# Fitting a nanobody to a plasmid stabilization protein

The site on this plasmid stabilization protein from Candidatus Uhrbacteria is largely helical and mixes greasy side chains with charged and polar ones. A binder must exclude water from the former without burying the latter unpartnered. Every structure and binding effect described here is predicted by computation, not measured.

Target: MASRLAVAPLALRDTLAIARYIARDNPDAAVSFITALETTGHALAEMSEMGRRLAFQHPALHNVRHMRVSRAFSAYLIFYRPVHKGVEMIRVLHGARDFPSLFKTER

Starting nanobody: EVQLVESGGGLVQPGGSLRLSCAASGGTLFFNGRGWFRQAPGKEREFVAAIFWTVGFTAYADSVKGRFTISADNSKNTAYLQMNSLKPEDTAVYYCAKRTPDGKLDWGQGTLVTVSS

Structure prediction before any mutation:
């Protein structure tokens, strides 16, 4: 069975919001962002331990890792967890965001 | 291997409309994106529109915004480009493209759209 990439509903919303933000001035770059995100996600699905573990403690996120989106979009991070034969993207966030406060509702 | 089949091109008067179709066979990527590009004689291939229906995202080149609408029918694995208010500068070969899992684009053979002035 081939490695799979799953995308959680919040990660889909993150992706749409970022793509719309980029598209305000550069629609082609927004398409490139979604493509880079998918390419990075498939690479993670093949090697789920490539990304770094989170630097903070959270009961619901103990198995969560992150990896920068490839190429021109390295300011964005994919937050994901390994799953059976693949990964699930749980969030896609700009690297300057306050990650602990964005996950507070899980406490 | 993915096969892409464009249809719907032809000759149309300025101000007219055409609807292009892009049917795909074979596997799909998670975001399931489809794009339209065009190439006029002597010019580079340029982006026209794209849809990623899993995400619910569409994008258009500035030159076609408000005139062209991209849509998709998941059950038929087909994307559509509705082209309204056509202008002579829209004359080009229109290509459908689909992203493969390795990040490359698979291209269709193209369909010619001619807008006579």
């Amino acid at each position: 069975m081939a490695s799979r990439l799953a995308v959680a509903p919040l990660a889909l919303r993150d992706t749409l919001a970022i793509a719309r933000y980029i598209a305000r001035d550069n629609p082609d770059a927004a398409v490139s962002f979604i493509t880079a995100l998918e390419t990075t996600g498939h690479a993670l699905a093949e090697m789920s331990e490539m990304g770094r573990r989170l630097a903070f403690q959270h009961p619901a996120l103990h198995n969560v890792r992150h990896m920068r989106v490839s190429r021109a979009f390295s300011a964005y991070l994919i937050f994901y967890r390994p799953v059976h034969k693949g990964v699930e993207m749980i969030r896609v966030l700009h690297g300057a965001r306050d990650f602990p406060s964005l996950f507070k509702t899980e406490r | 291997e993915v096969q892409l089949v464009e249809s719907g091109g032809g000759l149309v008067q300025p101000g007219g409309s055409l609807r292009l179709s892009c049917a795909a066979s074979g596997g799909t990527l998670f975001f399931n994106g489809r794009g339209w590009f065009r190439q006029a004689p002597g010019k580079e291939r340029e982006f026209v529109a794209a849809i990623f229906w899993t995400v619910g995202f569409t994008a258009y080149a500035d030159s076609v915004k408000g005139r062209f609408t991209i849509s998709a029918d998941n059950s038929k694995n087909t994307a559509y480009l509705q082209m309204n208010s056509l202008k002579p500068e829209d004359t080009a070969v229109y290509y459908c493209a689909k992203r493969t899992p390795d990040g490359k684009l698979d291209w269709g053979q193209g369909t010619l759209v001619t807008v006579s002035s």

Residues are numbered sequentially along each chain and belong to the nanobody unless marked as the target's. Each variant is compared with the parent sequence, the best design so far.

## Phe52 to Arg, Val55 to Glu

Problem: In CDR2, Phe52 rests on target Val31 and Ile34, and Val55 on target Thr15 and Leu16. What does charging both do?

Solution: The variant is expected to be a much weaker binder, with no reliable pose. Burying charges against these mostly nonpolar partners is probably costly.

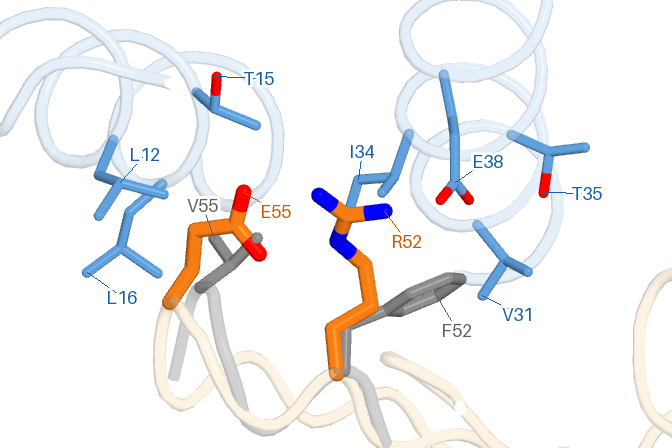
Phe52 to Arg and Val55 to Glu near target Leu16, Val31 and Ile34, with old side chains gray, new ones orange and target residues blue. Throughout, dashed lines are the polar contacts of just the one model drawn; the text goes by what most predictions agree on, which may be fewer bonds.

## Thr54 to Asn, Gly103 to Leu

Problem: Thr54 in CDR2 grazes target Leu12, and Gly103 in CDR3 grazes target Thr39. How do these replacements fare?

Solution: Expected binding is essentially unchanged. Both contacts stay marginal, suggesting that neither new side chain is buried enough to matter.

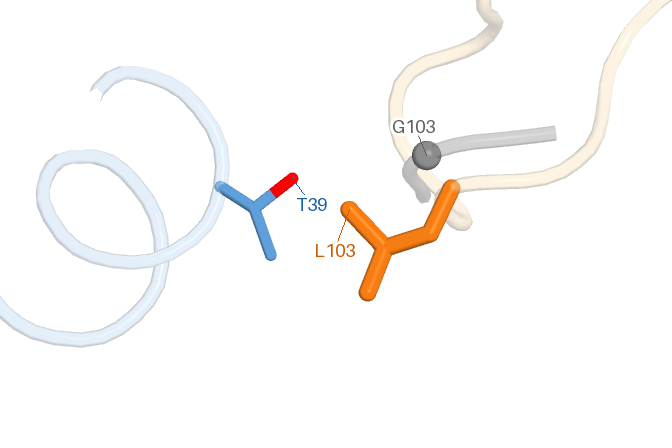
Gly103 to Leu beside target Thr39.

## Phe31 to Tyr, Gly56 to Ser

Problem: Phe31 in CDR1 contacts target Val7, Ile34, Leu37 and Glu38, and its backbone hydrogen-bonds to that glutamate. Gly56 brushes target Leu16 and Arg20. What do two hydroxyls change?

Solution: A much weaker binder is expected, and no dependable pose emerges. Tyrosine's hydroxyl may lack a partner in this greasy pocket, though Ser56 could contribute.

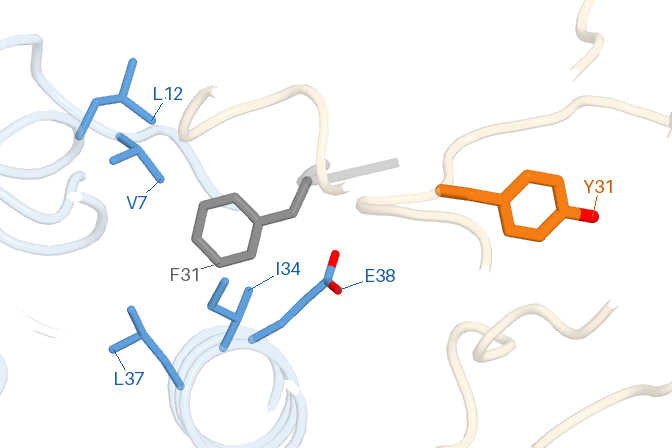
Phe31 to Tyr among target Val7, Ile34, Leu37 and Glu38.

## Phe30 to Met, Phe57 to Gly, Gly103 to Leu

Problem: Phe30 touches target Val7 and hydrogen-bonds through its backbone to target Glu38. Phe57 spans target Leu16, Ala19, Arg20, Ala23, Ala30 and Ile34, while Gly103 skims target Thr39. What follows?

Solution: This variant is expected to bind far more weakly and has no trustworthy pose. Leu103 was tolerated earlier, so losing the broadly packed Phe57 ring is the leading suspect.

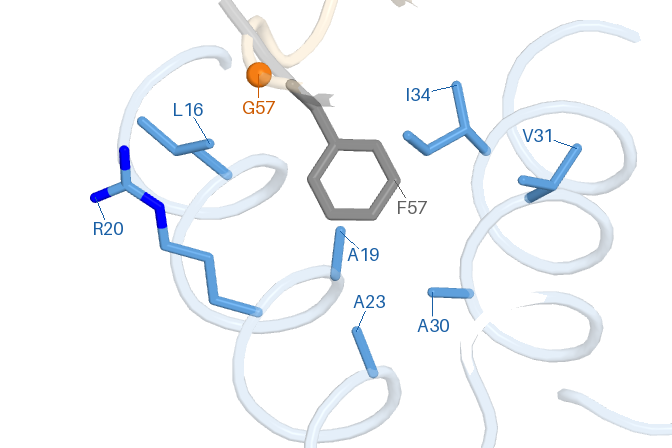
Phe57 to Gly facing target Leu16, Ala19, Arg20, Ala23, Ala30 and Ile34.

## Gly56 to His, Gly103 to Ala

Problem: These glycines lie at the fringe, by target Leu16 and Arg20 and by target Thr39 respectively. What happens when they gain side chains?

Solution: The variant is expected to be an equally good binder. Both positions stay peripheral, with Ala103 also brushing target Arg71. Phe31 loses target Val7 and Val55 loses target Leu16, at no evident net cost.

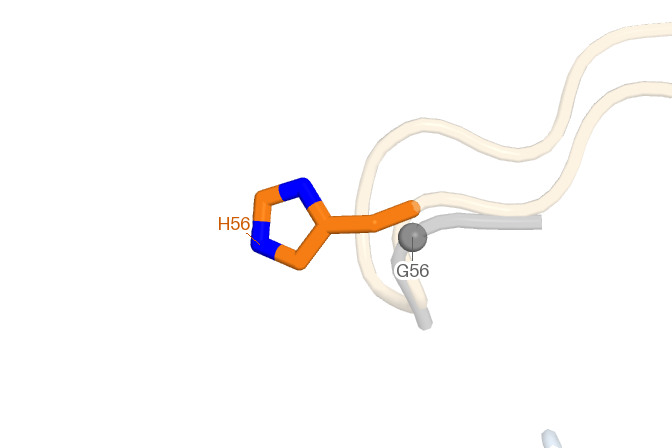
Gly56 to His, with no target residue near enough to draw.

## Phe30 to Val, Asp102 to Gly, Leu105 to Ile

Problem: Phe30 meets target Val7 and Glu38, while CDR3's Asp102 and Leu105 make no lasting contact. How does this combination compare?

Solution: It is expected to be a stronger binder and becomes the parent sequence. Val30 keeps the backbone hydrogen bond and touches target Leu5 as well as Val7. A compact side chain may suit this strand, though the two CDR3 mutations, still out of contact, could help indirectly.

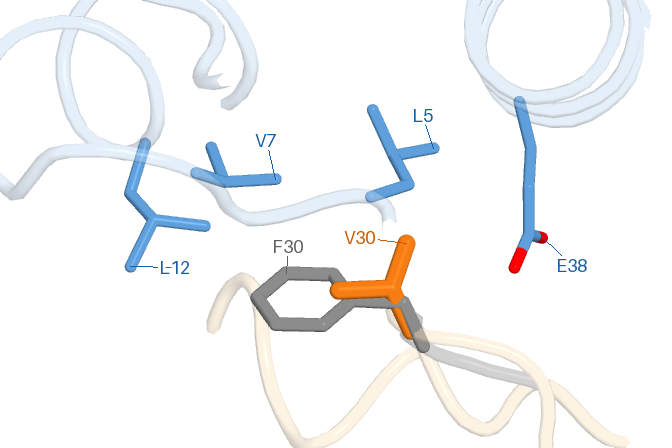
Phe30 to Val by target Leu5, Val7 and Glu38.

## Leu29 to Ile, Phe31 to Ile, Phe57 to Ser

Problem: Leu29 lies against target Glu38. Phe31's pocket now includes target Leu12, and Phe57 bridges the target helices bearing Leu16 and Ile34. What results from changing all three?

Solution: Expected binding is far weaker, without a credible pose. Removing both rings probably leaves too much nonpolar surface uncovered.

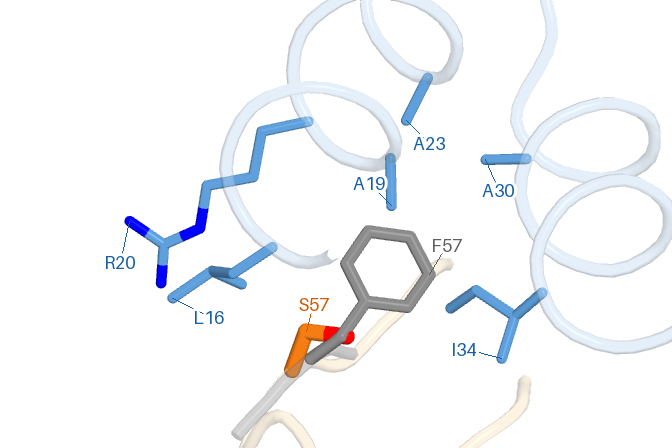
Phe57 to Ser opposite target Leu16, Arg20 and Ile34.

## Trp53 to Leu, Val55 to Ile

Problem: Trp53 has no persistent target contact, and Val55 sits on target Thr15 and Leu16. What do these CDR2 mutations do?

Solution: A stronger binder is expected, and both mutations carry forward. Ile55 contacts target Leu12 and Leu16, Phe31 trades target Leu12 for Thr15, and Leu53 stays clear. Isoleucine's extra carbon may fit the two leucines better, but its effect is not isolated.

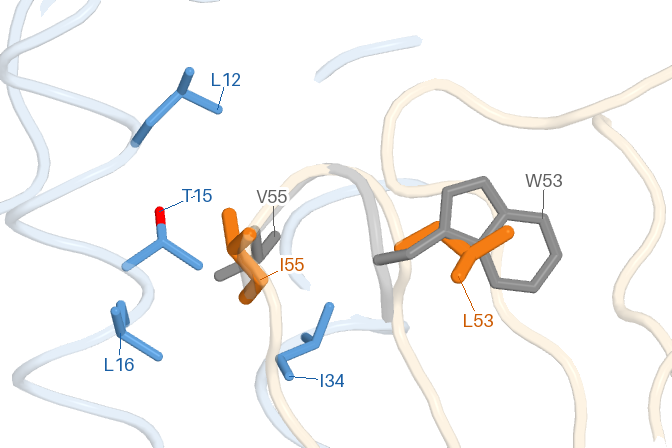
Val55 to Ile and Trp53 to Leu, with target Leu12, Thr15 and Leu16.

## Phe52 to Tyr, Ile55 to Thr

Problem: Phe52 covers target Val31 and Ile34, and Ile55 covers target Leu12 and Leu16. What is the effect of a hydroxyl at each?

Solution: The variant is expected to be a far weaker binder, with no convincing pose. Both patches are hydrocarbon and probably cannot replace the hydrogen bonds a hydroxyl makes in water.

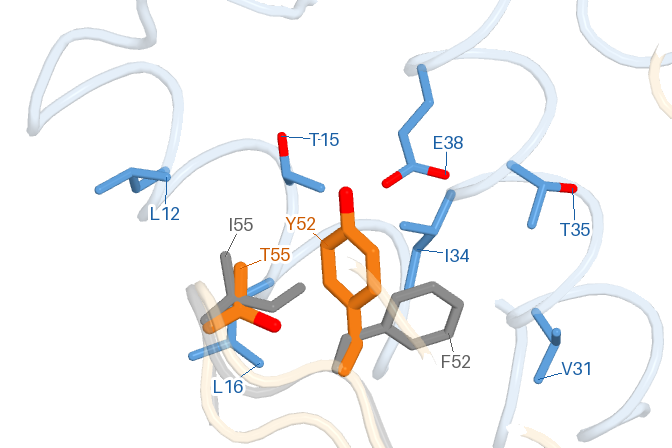
Ile55 to Thr and Phe52 to Tyr near target Leu12, Leu16, Val31 and Ile34.

## Leu29 to Asn, Thr54 to Ile, Phe57 to Val

Problem: Leu29 now touches target Glu38 and His42, Thr54 skims target Leu12, and Phe57 fills the space between target Leu16 and Ile34. How does this set fare?

Solution: Much weaker binding is expected, and the pose is uncertain. Valine is probably too short to replace the ring, although the other mutations may share the blame.

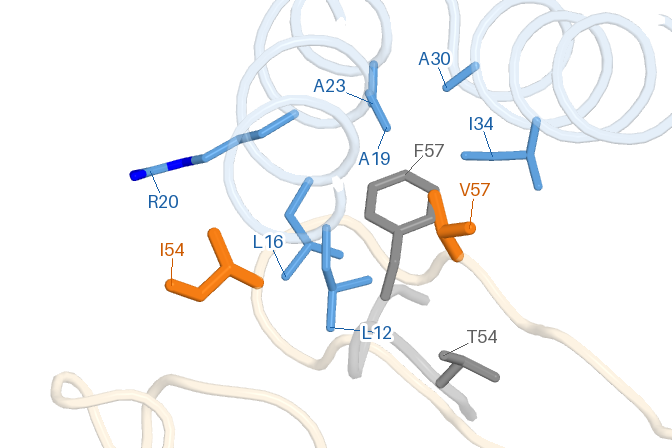
Phe57 to Val and Thr54 to Ile with target Leu12, Leu16, Arg20 and Ile34.

## Leu29 to Asn, Ile55 to Val

Problem: Leu29 leans on target Glu38 and His42, and Ile55 on target Leu12 and Leu16. What comes of an amide at one and a shorter chain at the other?

Solution: This pair is expected to make a much weaker binder, lacking a settled pose. Val55 worked in earlier parents, which casts suspicion on Asn29, but the contacts do not explain so large a drop.

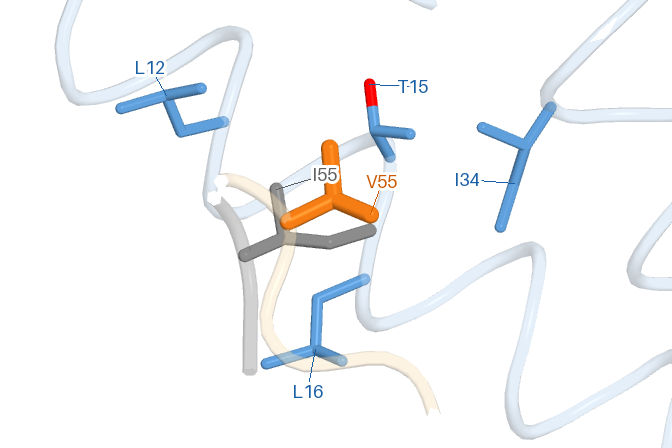
Ile55 to Val beside target Leu12 and Leu16.

## Leu29 to Gly, Arg99 to Ser

Problem: Leu29 contacts target Glu38 and His42, and Arg99 in CDR3 lies on target Thr35. What does trimming both do?

Solution: The variant is expected to be a stronger binder and is the new parent sequence. Both new residues merely graze target Glu38. Ile105 takes over target Thr35, and Phe31 and Thr54 settle against target Leu12, while Phe31's backbone hydrogen bond and Ala59's contact with target Pro27 disappear. Less bulk may let the loops seat better.

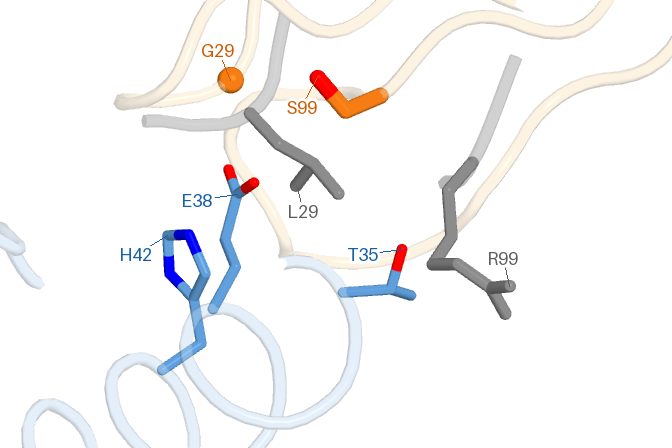
Leu29 to Gly and Arg99 to Ser near target Thr35, Glu38 and His42.

## Gly29 to Glu, Gly102 to Asp

Problem: Gly29 just reaches target Glu38, and Gly102 target His42. How do acids fare here?

Solution: A weaker binder is expected. Glu29 presses against target Glu38, and the like charges probably repel, while Asp102 only brushes target Thr39. Ala59 and Pro101 gain contacts, but Val30, Phe31 and Ile105 each lose some packing.

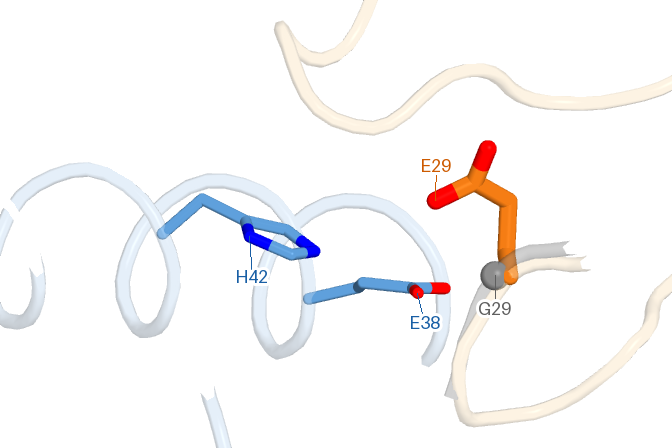
Gly29 to Glu with target Glu38 and His42.

## Phe57 to Ile, Ile105 to Leu

Problem: Phe57 spans two target helices, and Ile105 rests on target Thr35. What do these nonpolar exchanges change?

Solution: The variant is expected to be a much weaker binder. Ile57 keeps target Leu16, Ala19 and Arg20 but misses Ala23, Ala30 and Ile34, and Leu105 hardly reaches target Thr35. Although Ile55 picks up target Ile34, greasiness apparently cannot replace the ring's reach.

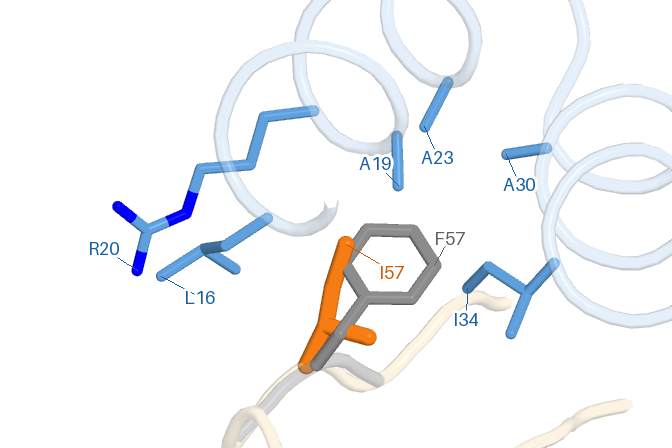
Phe57 to Ile among target Leu16, Ala19, Arg20, Ala23, Ala30 and Ile34.

## Gly29 to Ser, Phe52 to Leu, Phe57 to Leu

Problem: Gly29 grazes target Glu38, while Phe52 and Phe57 both touch target Ile34 from adjoining patches. What happens with serine and two leucines?

Solution: Binding is expected to be far weaker, and no reliable pose appears. Leucine probably covers less of these patches than a flat ring, though no single mutation is isolated.

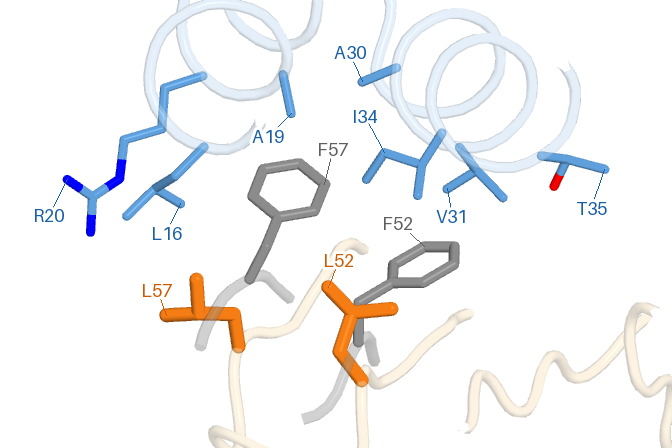
Phe57 to Leu and Phe52 to Leu by target Leu16, Val31 and Ile34.

## Phe52 to Ile, Pro101 to Arg

Problem: Phe52 sits on target Val31 and Ile34, and Pro101's backbone hydrogen-bonds to target His42. What follows from replacing them?

Solution: A far weaker binder is expected, and it docks differently. Ile52 meets target Ala43 and Glu46, and Arg101 meets target Met1. Losing the aromatic ring or proline's rigidity could undermine the original fit.

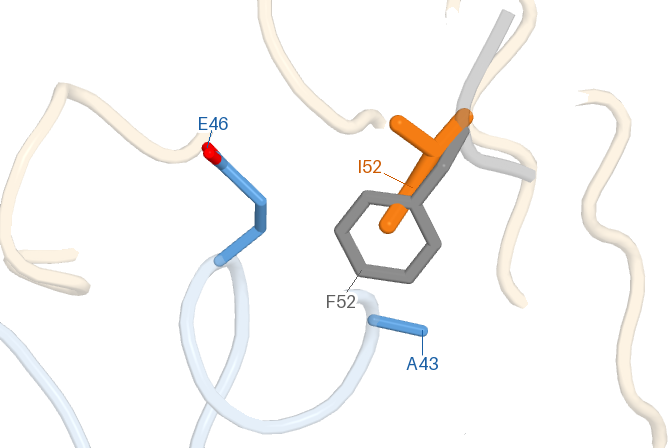
Phe52 to Ile with target Ala43 and Glu46.

## Phe31 to Trp, Gly103 to Ala

Problem: Phe31 nestles among target Val7, Leu12, Thr15, Ile34, Leu37 and Glu38. Gly103's backbone now hydrogen-bonds to target Thr39. What does enlarging both do?

Solution: The variant is expected to be a weaker binder. Trp31 keeps those partners and hydrogen-bonds to target Ile34's backbone, while Ala103 exchanges its hydrogen bond for packing on target Glu38 and Thr39. Val30 loses target Val7 and Thr54 loses target Leu12, suggesting that added bulk displaces neighbors.

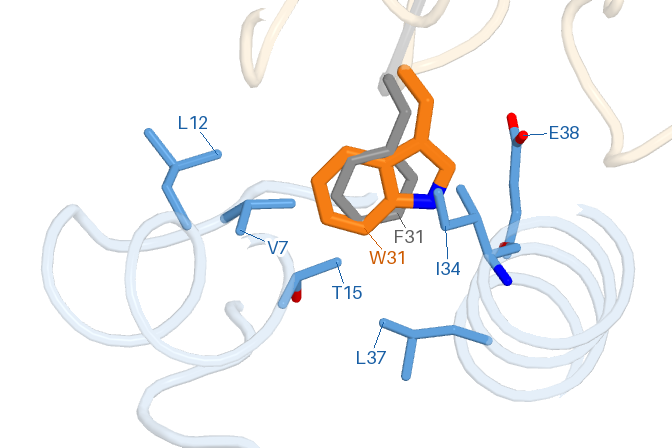
Phe31 to Trp amid target Val7, Leu12, Ile34 and Leu37.

## Val30 to Ile, Phe52 to Tyr, Pro101 to Leu

Problem: Val30 touches target Leu5, Val7 and Glu38, Phe52 covers target Val31 and Ile34, and Pro101 hydrogen-bonds to target His42. How does this trio compare?

Solution: It is expected to be a weaker binder. Ile30 loses target Val7, Leu101 touches target His42 without the hydrogen bond, and Ala50 and Ile105 lose packing. These losses probably outweigh a new bond from Gly102's backbone to target Thr39. Tyr52 keeps both partners, hinting that Thr55 mattered in the earlier tyrosine variant.

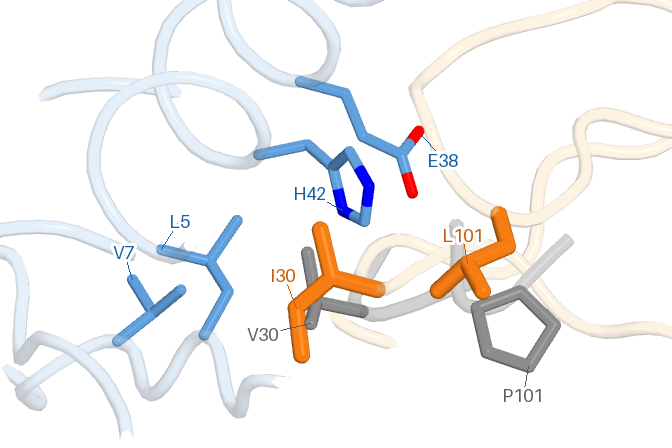
Val30 to Ile and Pro101 to Leu near target Leu5, Val7, Glu38 and His42.

## What the target asks of a binder

The best design carries Gly29, Val30, Leu53, Ile55, Ser99, Gly102 and Ile105. It has a confidently predicted interface and is expected to be a much stronger binder than the starting nanobody.

Final nanobody: EVQLVESGGGLVQPGGSLRLSCAASGGTGVFNGRGWFRQAPGKEREFVAAIFLTIGFTAYADSVKGRFTISADNSKNTAYLQMNSLKPEDTAVYYCAKSTPGGKIDWGQGTLVTVSS

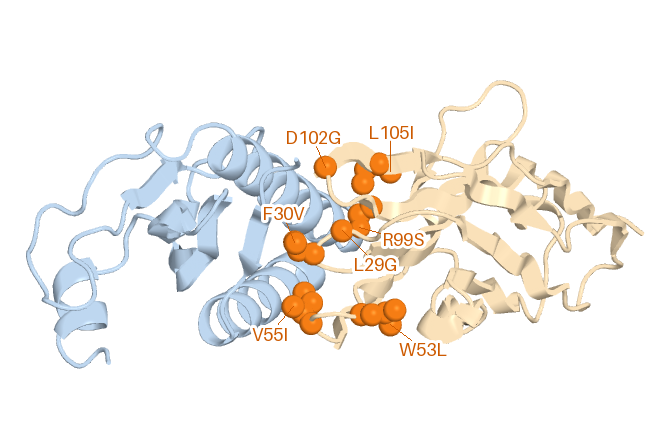
The final complex, with the target pale blue, the nanobody pale orange and mutated side chains as orange spheres.

The predictions favor three phenylalanines around target Ile34: Phe31 in the pocket toward target Val7 and Leu37, Phe52 over target Val31, and Phe57 bridging the helices. Every variant altering one of them fares worse, though always alongside other mutations. Framework Phe47 and Ala50 also cover target Val31.

Around that core, the predictions favor branched nonpolar side chains: Val30 on the target's strand, Ile55 on target Leu12 and Leu16, and Ile105 on target Thr35. They also favor small residues at 29 and 99, and keeping the backbone hydrogen bonds from Val30, Pro101 and Gly103 to target Glu38, His42 and Thr39 respectively. They disfavor shrinking the core rings, placing charged or polar groups on the greasy patches, and setting an acid beside target Glu38.